Researcher: The target is peptidyl-prolyl cis-trans isomerase, possibly a single domain of it: MTNERTKPEFDAPQGPAPSDLVIRDIEVGDGAEAKPGDTVTVHYAGVEYESGEEFDSSWGRGESIQFPLRGLIQGWQDGIPGMKVGGRRELVIPPHLAYGPAGGHFLGGKTLIFIIDLLAVG

The starting nanobody, numbered sequentially like the target, is: EVQLVESGGGLVQPGGSLTLSCAASGSILRIYSMAWYRQAPGKKRELVAGIQPSGGTSYMDSVKGRFTISRDNAKNSVYLQMNSLRAEDTAVYYCAARHPVRPGPEYWGQGTLVTVSS

Modeller: Every structure and change in binding here is a prediction, and none has been measured.

Researcher: The binder's CDR2 residue Gln52 rests against target Phe106. What does Gln52Ala do?

Modeller: Predicted binding is about the same, so the starting design remains the current lead. Alanine still reaches Phe106, suggesting that the glutamine's amide adds little.

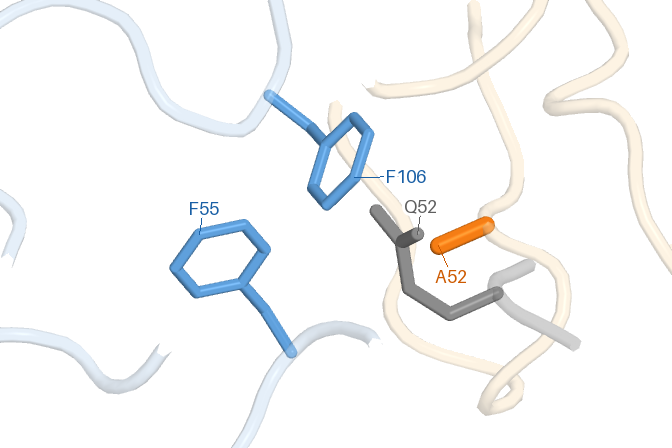
Gln52Ala beside target Phe55 and Phe106, with the old side chain gray, the new one orange and target residues blue. Each close-up shows one of several predicted models, with close polar atoms joined by dashes; some don't hold up in repeat predictions, and the text doesn't count them.

Researcher: In CDR3, Pro103 lies against target Leu72 and Ile73. How does Pro103Arg fare?

Modeller: It is predicted to bind more tightly and becomes the current lead. Arginine keeps both contacts and adds hydrogen bonds to target Gln74 and, backbone to backbone, Gly71. Binder Arg102 loses its own bond to Gly71, and Val101 leaves target Leu72. Unlike proline, arginine has a backbone NH to donate, which may suit this target loop.

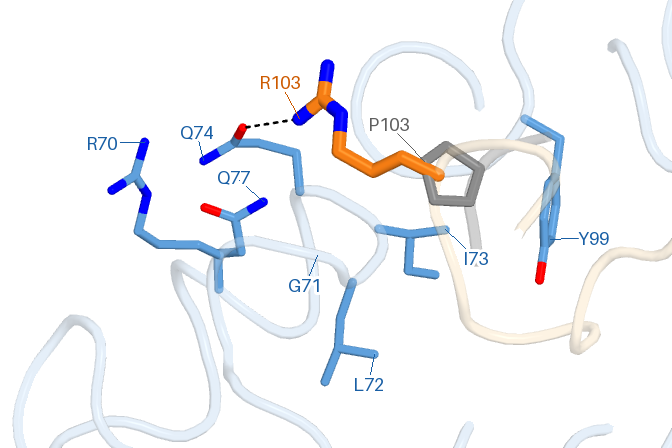
Pro103Arg with target Gly71, Leu72, Ile73 and Gln74.

Researcher: What about Thr57Asp + Pro100Ala + Arg102Phe + Arg103Tyr? Thr57 grazes target Phe106, Pro100 meets target Asp56 and Tyr99, Arg102 leans on target Phe67, and Arg103 holds that loop.

Modeller: This design is far inferior by the score. It has no reliable placement on the target, so contacts cannot show which mutation is responsible.

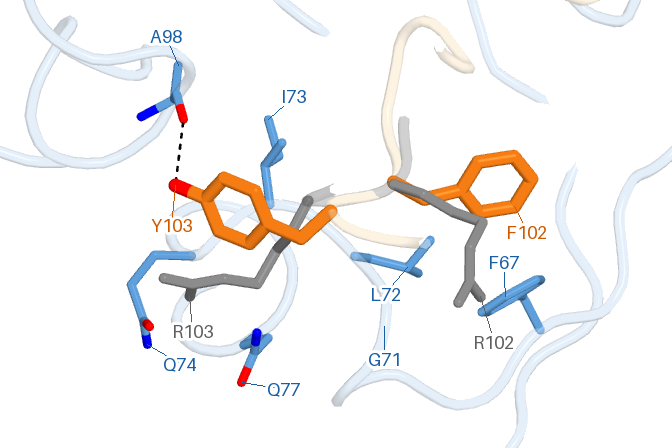
Arg102Phe + Arg103Tyr near target Phe67, Gly71 and Ile73.

Researcher: And Arg102Tyr alone, at the position touching target Phe67?

Modeller: It is expected to hurt. Tyrosine touches target Phe67, Gly71 and Leu72, but binder His99 loses target Tyr44 and Ile65. The ring may gain its contacts at the cost of shifting the rest of CDR3.

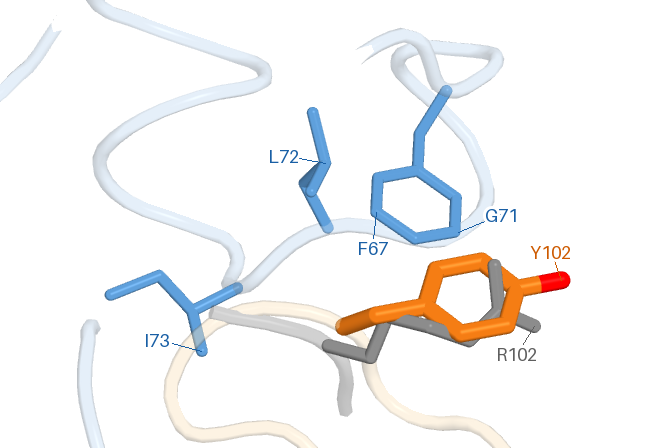
Arg102Tyr beside target Phe67, Gly71 and Leu72.

Researcher: Consider Gln52Ala + Ser54Thr + His99Arg. Gln52 touches target Phe106, Ser54 has no steady partner, and His99 sits against target Tyr44, Ile65 and Phe67.

Modeller: The design is predicted to bind more weakly. Ala52 keeps its contact and Thr54 reaches target Glu54, Phe55 and Asp56. Arg99 retains target Phe67 and bonds to the Gln66 backbone, but gives up Tyr44 and Ile65. A compact ring may fit there better, though that mutation is not isolated.

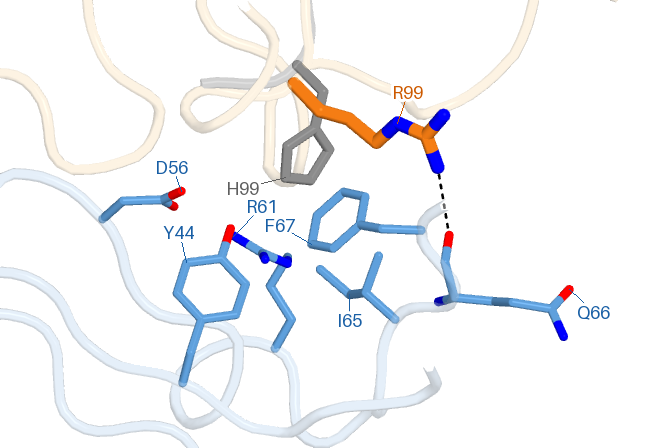
His99Arg with target Tyr44, Ile65, Gln66 and Phe67.

Researcher: How about Gly56Ala + Ser58Tyr + Arg102Asn + Arg103Phe? The CDR2 pair skims target Phe106, while the arginines contact target Phe67 and the loop from Gly71 to Gln74.

Modeller: Predicted binding is much weaker, with no dependable pose. Losing both arginines is a plausible cause, but the CDR2 mutations could also contribute.

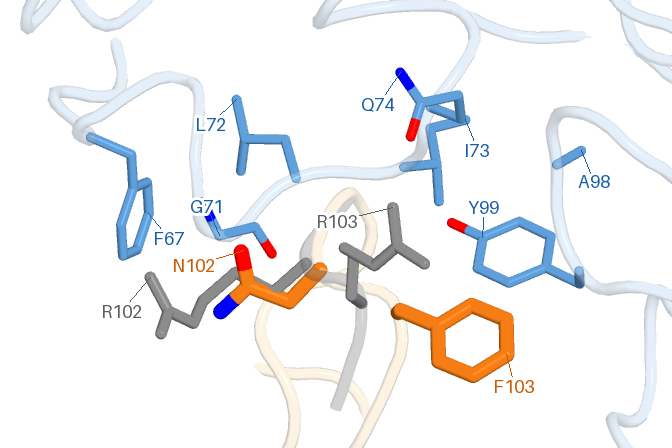
Arg102Asn + Arg103Phe near target Phe67, Leu72 and Ile73.

Researcher: Ile31 in CDR1 touches target Arg61. What if it changes along with the CDR3 residues covering target Tyr44, Asp56, Ile65, Phe67 and Tyr99, in Ile31Trp + His99Leu + Pro100Val + Arg102Asn?

Modeller: That is expected to hurt greatly. No convincing complex emerges, which leaves the cause unresolved. The current lead still carries only Pro103Arg.

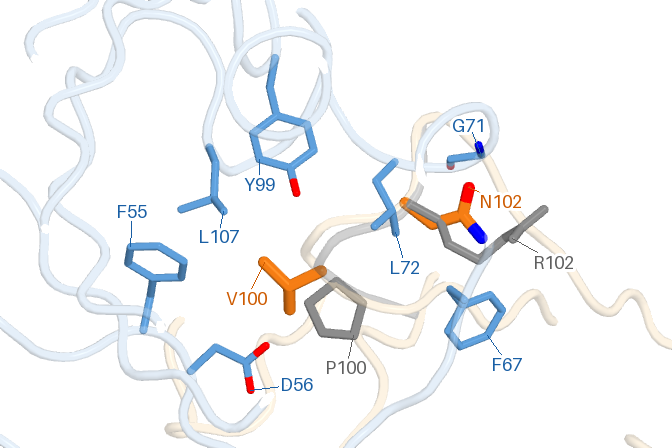
Pro100Val + Arg102Asn with target Asp56, Phe67 and Tyr99.

Researcher: Take Gln52Ala + Ser54Thr + Ser58Asp + Val101Pro. Gln52 meets target Phe106, Ser58 brushes it, and Ser54 lacks a stable contact. Val101 sits among target Tyr44, Phe67 and Trp76, bonding to the Ile73 backbone.

Modeller: This is superior by the score, and all four mutations enter the current lead. Pro101 keeps the backbone bond and contacts target Tyr44, Ile65, Leu72, Trp76 and Phe114, a hydrophobic pocket that plausibly suits its ring. Asp58 forms a salt bridge with target Lys110, Thr54 bonds to the backbones of target Glu54 and Phe55, and Ala52 also reaches Phe55. Nearby hydrogen bonds rearrange, and no single mutation can take the credit.

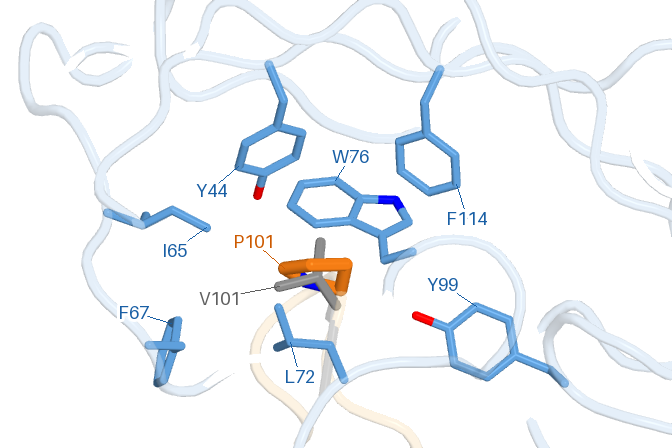
Val101Pro among target Tyr44, Ile65, Leu72, Trp76 and Phe114.

Researcher: With Pro101 in that pocket, Arg102 at target Phe67 and Tyr99, and Arg103 against target Leu72 and Ile73, what comes of Pro101Lys + Arg102Pro + Arg103Gly?

Modeller: It is predicted to bind far more weakly, and its position is uncertain. Burying lysine's charge would probably be costly, and the other two mutations could reshape the loop.

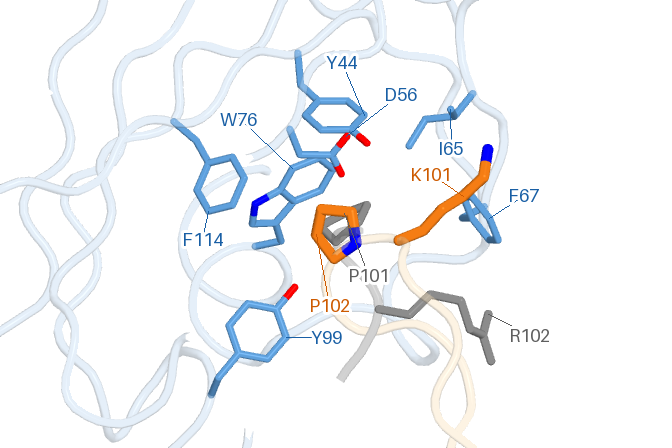
Pro101Lys + Arg102Pro near target Tyr44, Phe67 and Trp76.

Researcher: What of Gly56Val + Arg98Ser + His99Arg + Arg102Gly? Gly56 grazes target Phe106, Arg98 contacts target Tyr99 and Phe106, and His99 and Arg102 both touch target Phe67.

Modeller: Together they are expected to hurt. Val56 reaches target Glu53 and Ser98 bonds to target His105, but Arg99 only skims target Phe67 and Gly102 leaves it. Uncovering that aromatic ring may outweigh the gains.

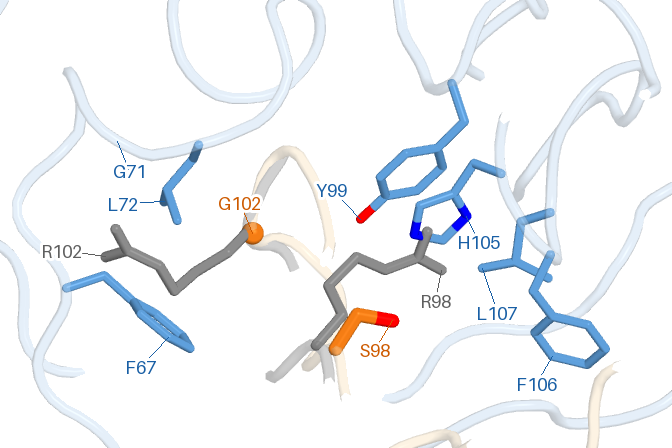
Arg98Ser + Arg102Gly with target Phe67, Tyr99, His105 and Phe106.

Researcher: In the current lead, Arg102 touches target Phe67 and its backbone bonds to target Tyr99. How does Arg102Tyr do in this setting?

Modeller: It is far inferior by the score, with no trustworthy pose to interpret. Tyrosine's earlier result also suggests that this position prefers arginine's flexibility or charge.

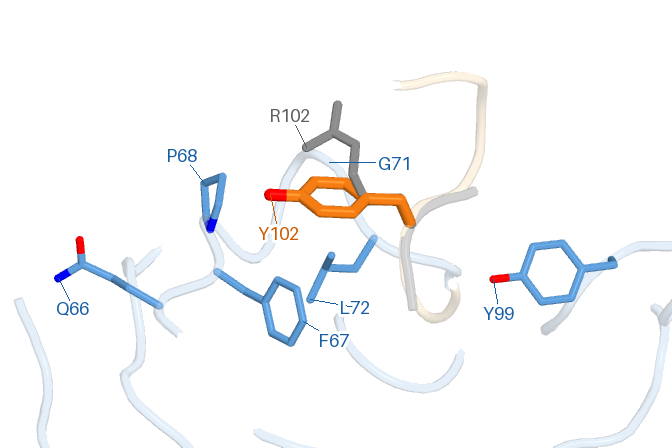
Arg102Tyr near target Phe67, Leu72 and Tyr99.

Researcher: Gly50 in CDR2 makes only faint contact with target Phe106. What happens with Gly50Ile?

Modeller: Much weaker binding is predicted, and the binder cannot be placed with confidence. There may be no room for a branched side chain so close to Phe106.

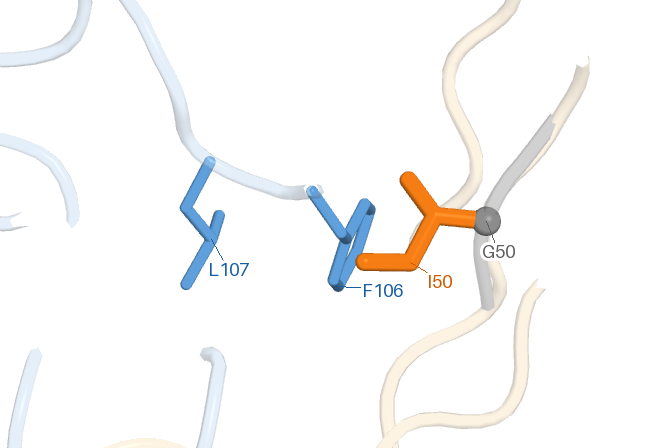
Gly50Ile laid onto the earlier design's pose, beside target Phe106 and Leu107.

Researcher: Its neighbour Ile51 also just brushes target Phe106. And Ile51Trp?

Modeller: That is expected to hurt badly, and no reliable contacts are available to explain it. This position usually points into a nanobody's core, so tryptophan might distort CDR2.

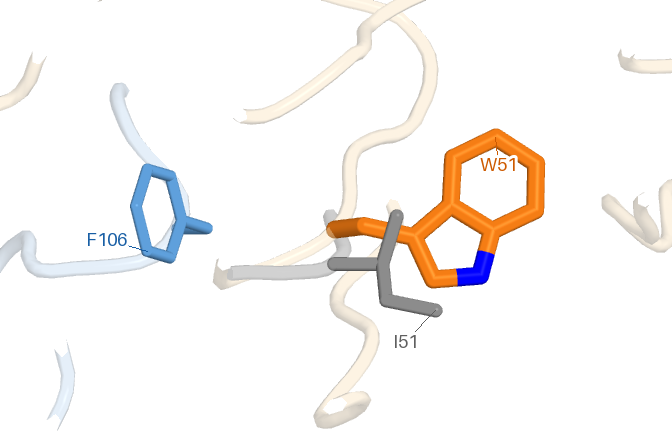
Ile51Trp with target Phe106.

Researcher: What about Arg98Ser alone? The CDR3 arginine lies against target Tyr99 and Phe106 and bonds to the latter's backbone.

Modeller: The design is predicted to bind more tightly and becomes the current lead. Ser98 touches and hydrogen-bonds to target His105. Binder Tyr37 switches its bond from that histidine to the target's Gly104 backbone, and Pro100 trades target Asp56 for Phe55 and Leu107. A small polar residue probably lets this target loop settle better, a benefit hidden in the earlier combination.

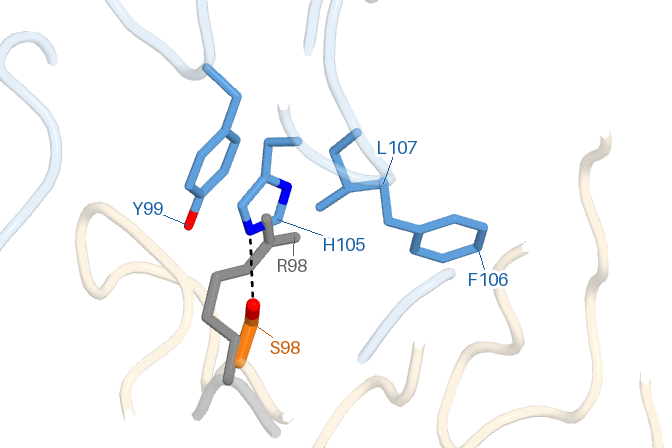
Arg98Ser beside target Tyr99, His105, Phe106 and Leu107.

Researcher: Now Gly56 skims target Glu53 and Phe106, His99 touches target Ile65 and Phe67, and Arg102 meets target Phe67, Leu72 and Tyr99. How does Gly56Val + His99Arg + Arg102Tyr compare?

Modeller: By the score it is inferior. Val56 rests on Glu53 and Tyr102 preserves the arginine's contacts, but Arg99 loses Phe67. That loss may contribute, as may the tyrosine, which is unfavorable alone.

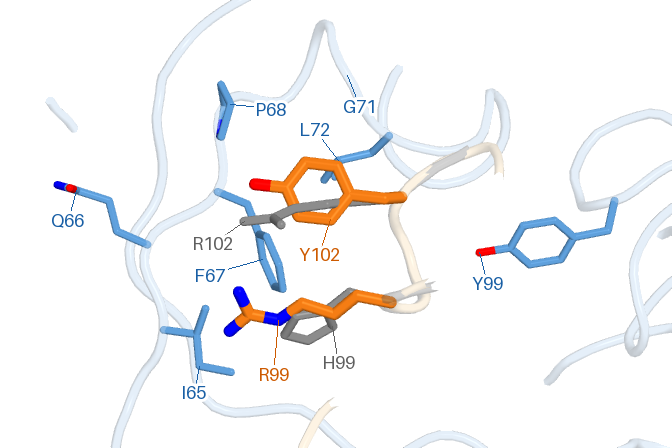
His99Arg + Arg102Tyr with target Ile65, Phe67 and Leu72.

Researcher: And Ser33Ala + Gly56Val + Pro105Ile? Ser33 in CDR1 contacts target Phe106, Gly56 grazes target Glu53 and Phe106, and Pro105 in CDR3 hardly reaches target His105.

Modeller: These are expected to help, and all three join the current lead. Val56 lies against Glu53, while Ala33 only brushes Phe106 and Ile105 stays marginal at His105. Valine's added surface is a possible reason, but it also appears in inferior designs and never alone.

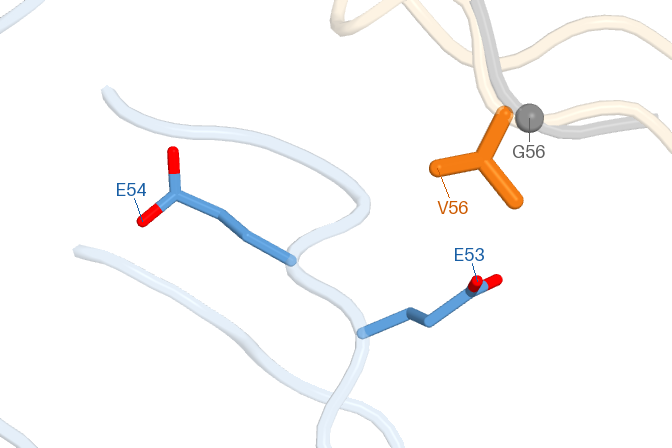
Gly56Val beside target Glu53 and Glu54.

Researcher: Pro100 nestles against target Phe55 and Leu107, with a backbone bond to target Tyr44. What does Pro100Glu do?

Modeller: It is predicted to bind much more weakly. Those contacts survive, but the glutamate sits near the negative charge of target Asp56, and binder Pro101 loses target Phe67 and Leu72 while gaining Ile65. Repulsion is a likely cause, perhaps compounded by losing proline's rigidity.

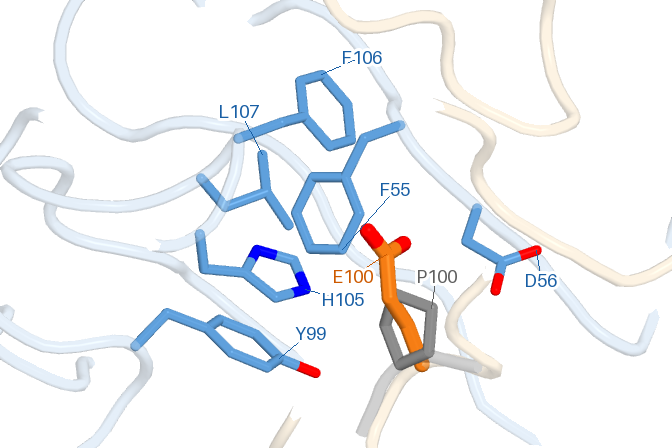
Pro100Glu with target Phe55, Asp56 and Leu107.

Researcher: What about Gly50Pro + Pro101Tyr + Arg103Tyr? Gly50 is at the edge of target Phe106, Pro101 fills the hydrophobic pocket, and Arg103 holds target Gly71, Leu72 and Ile73.

Modeller: The combination is far inferior by the score. Tyr101 still occupies the pocket, but Tyr103 retains only glancing contacts. Pro50 meets target Phe106 as binder Ala52 and Asp58 lose it, and Ser98 loses its bond to target His105. The grip on both target loops seems to loosen.

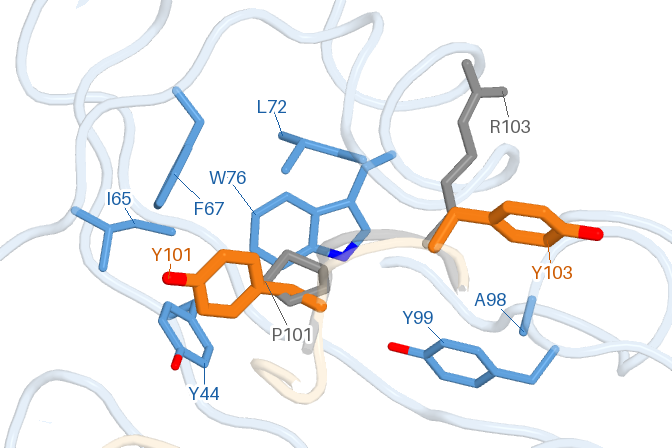
Pro101Tyr + Arg103Tyr near target Tyr44, Leu72 and Trp76.

Researcher: Which design is best overall?

Modeller: It carries Ser33Ala + Gln52Ala + Ser54Thr + Gly56Val + Ser58Asp + Arg98Ser + Val101Pro + Pro103Arg + Pro105Ile. With a confidently modelled interface, it is predicted to bind far more tightly than the start.

Its sequence is: EVQLVESGGGLVQPGGSLTLSCAASGSILRIYAMAWYRQAPGKKRELVAGIAPTGVTDYMDSVKGRFTISRDNAKNSVYLQMNSLRAEDTAVYYCAASHPPRRGIEYWGQGTLVTVSS

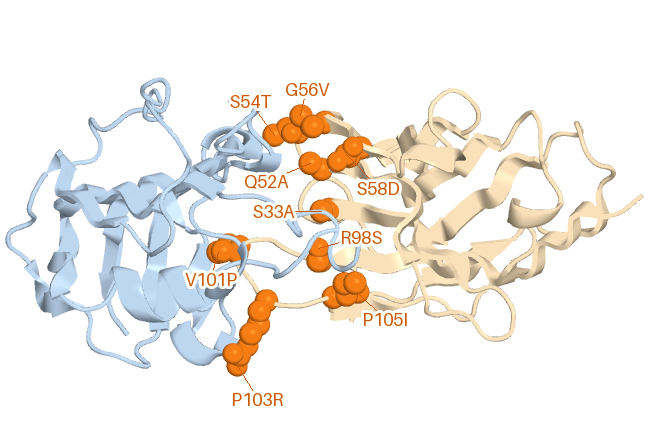
The final complex, with the target pale blue, the binder pale orange and side chains that differ from the start as orange spheres.

Researcher: So what does this target want from a binder?

Modeller: The predictions favor a CDR3 that covers the target's hydrophobic surface and hydrogen-bonds to its backbone. Pro101 sits in the pocket around target Tyr44, Trp76 and Phe114, Pro100 meets target Phe55 and Leu107, and His99 and Arg102 cover target Phe67. Single mutations support small, polar Ser98 beside target His105, and Arg103 along target Gly71 to Ile73.

In CDR2, the evidence from combinations favors Thr54 bonding to the target backbone, Val56 against target Glu53, and acidic Asp58 opposite target Lys110.

The predictions argue against bulky replacements at binder positions 50 and 51, negative charge at 100, and tyrosine at 102. Every other replacement of Arg102, like those of His99 and Arg103, also belongs to an inferior design, though always alongside other mutations.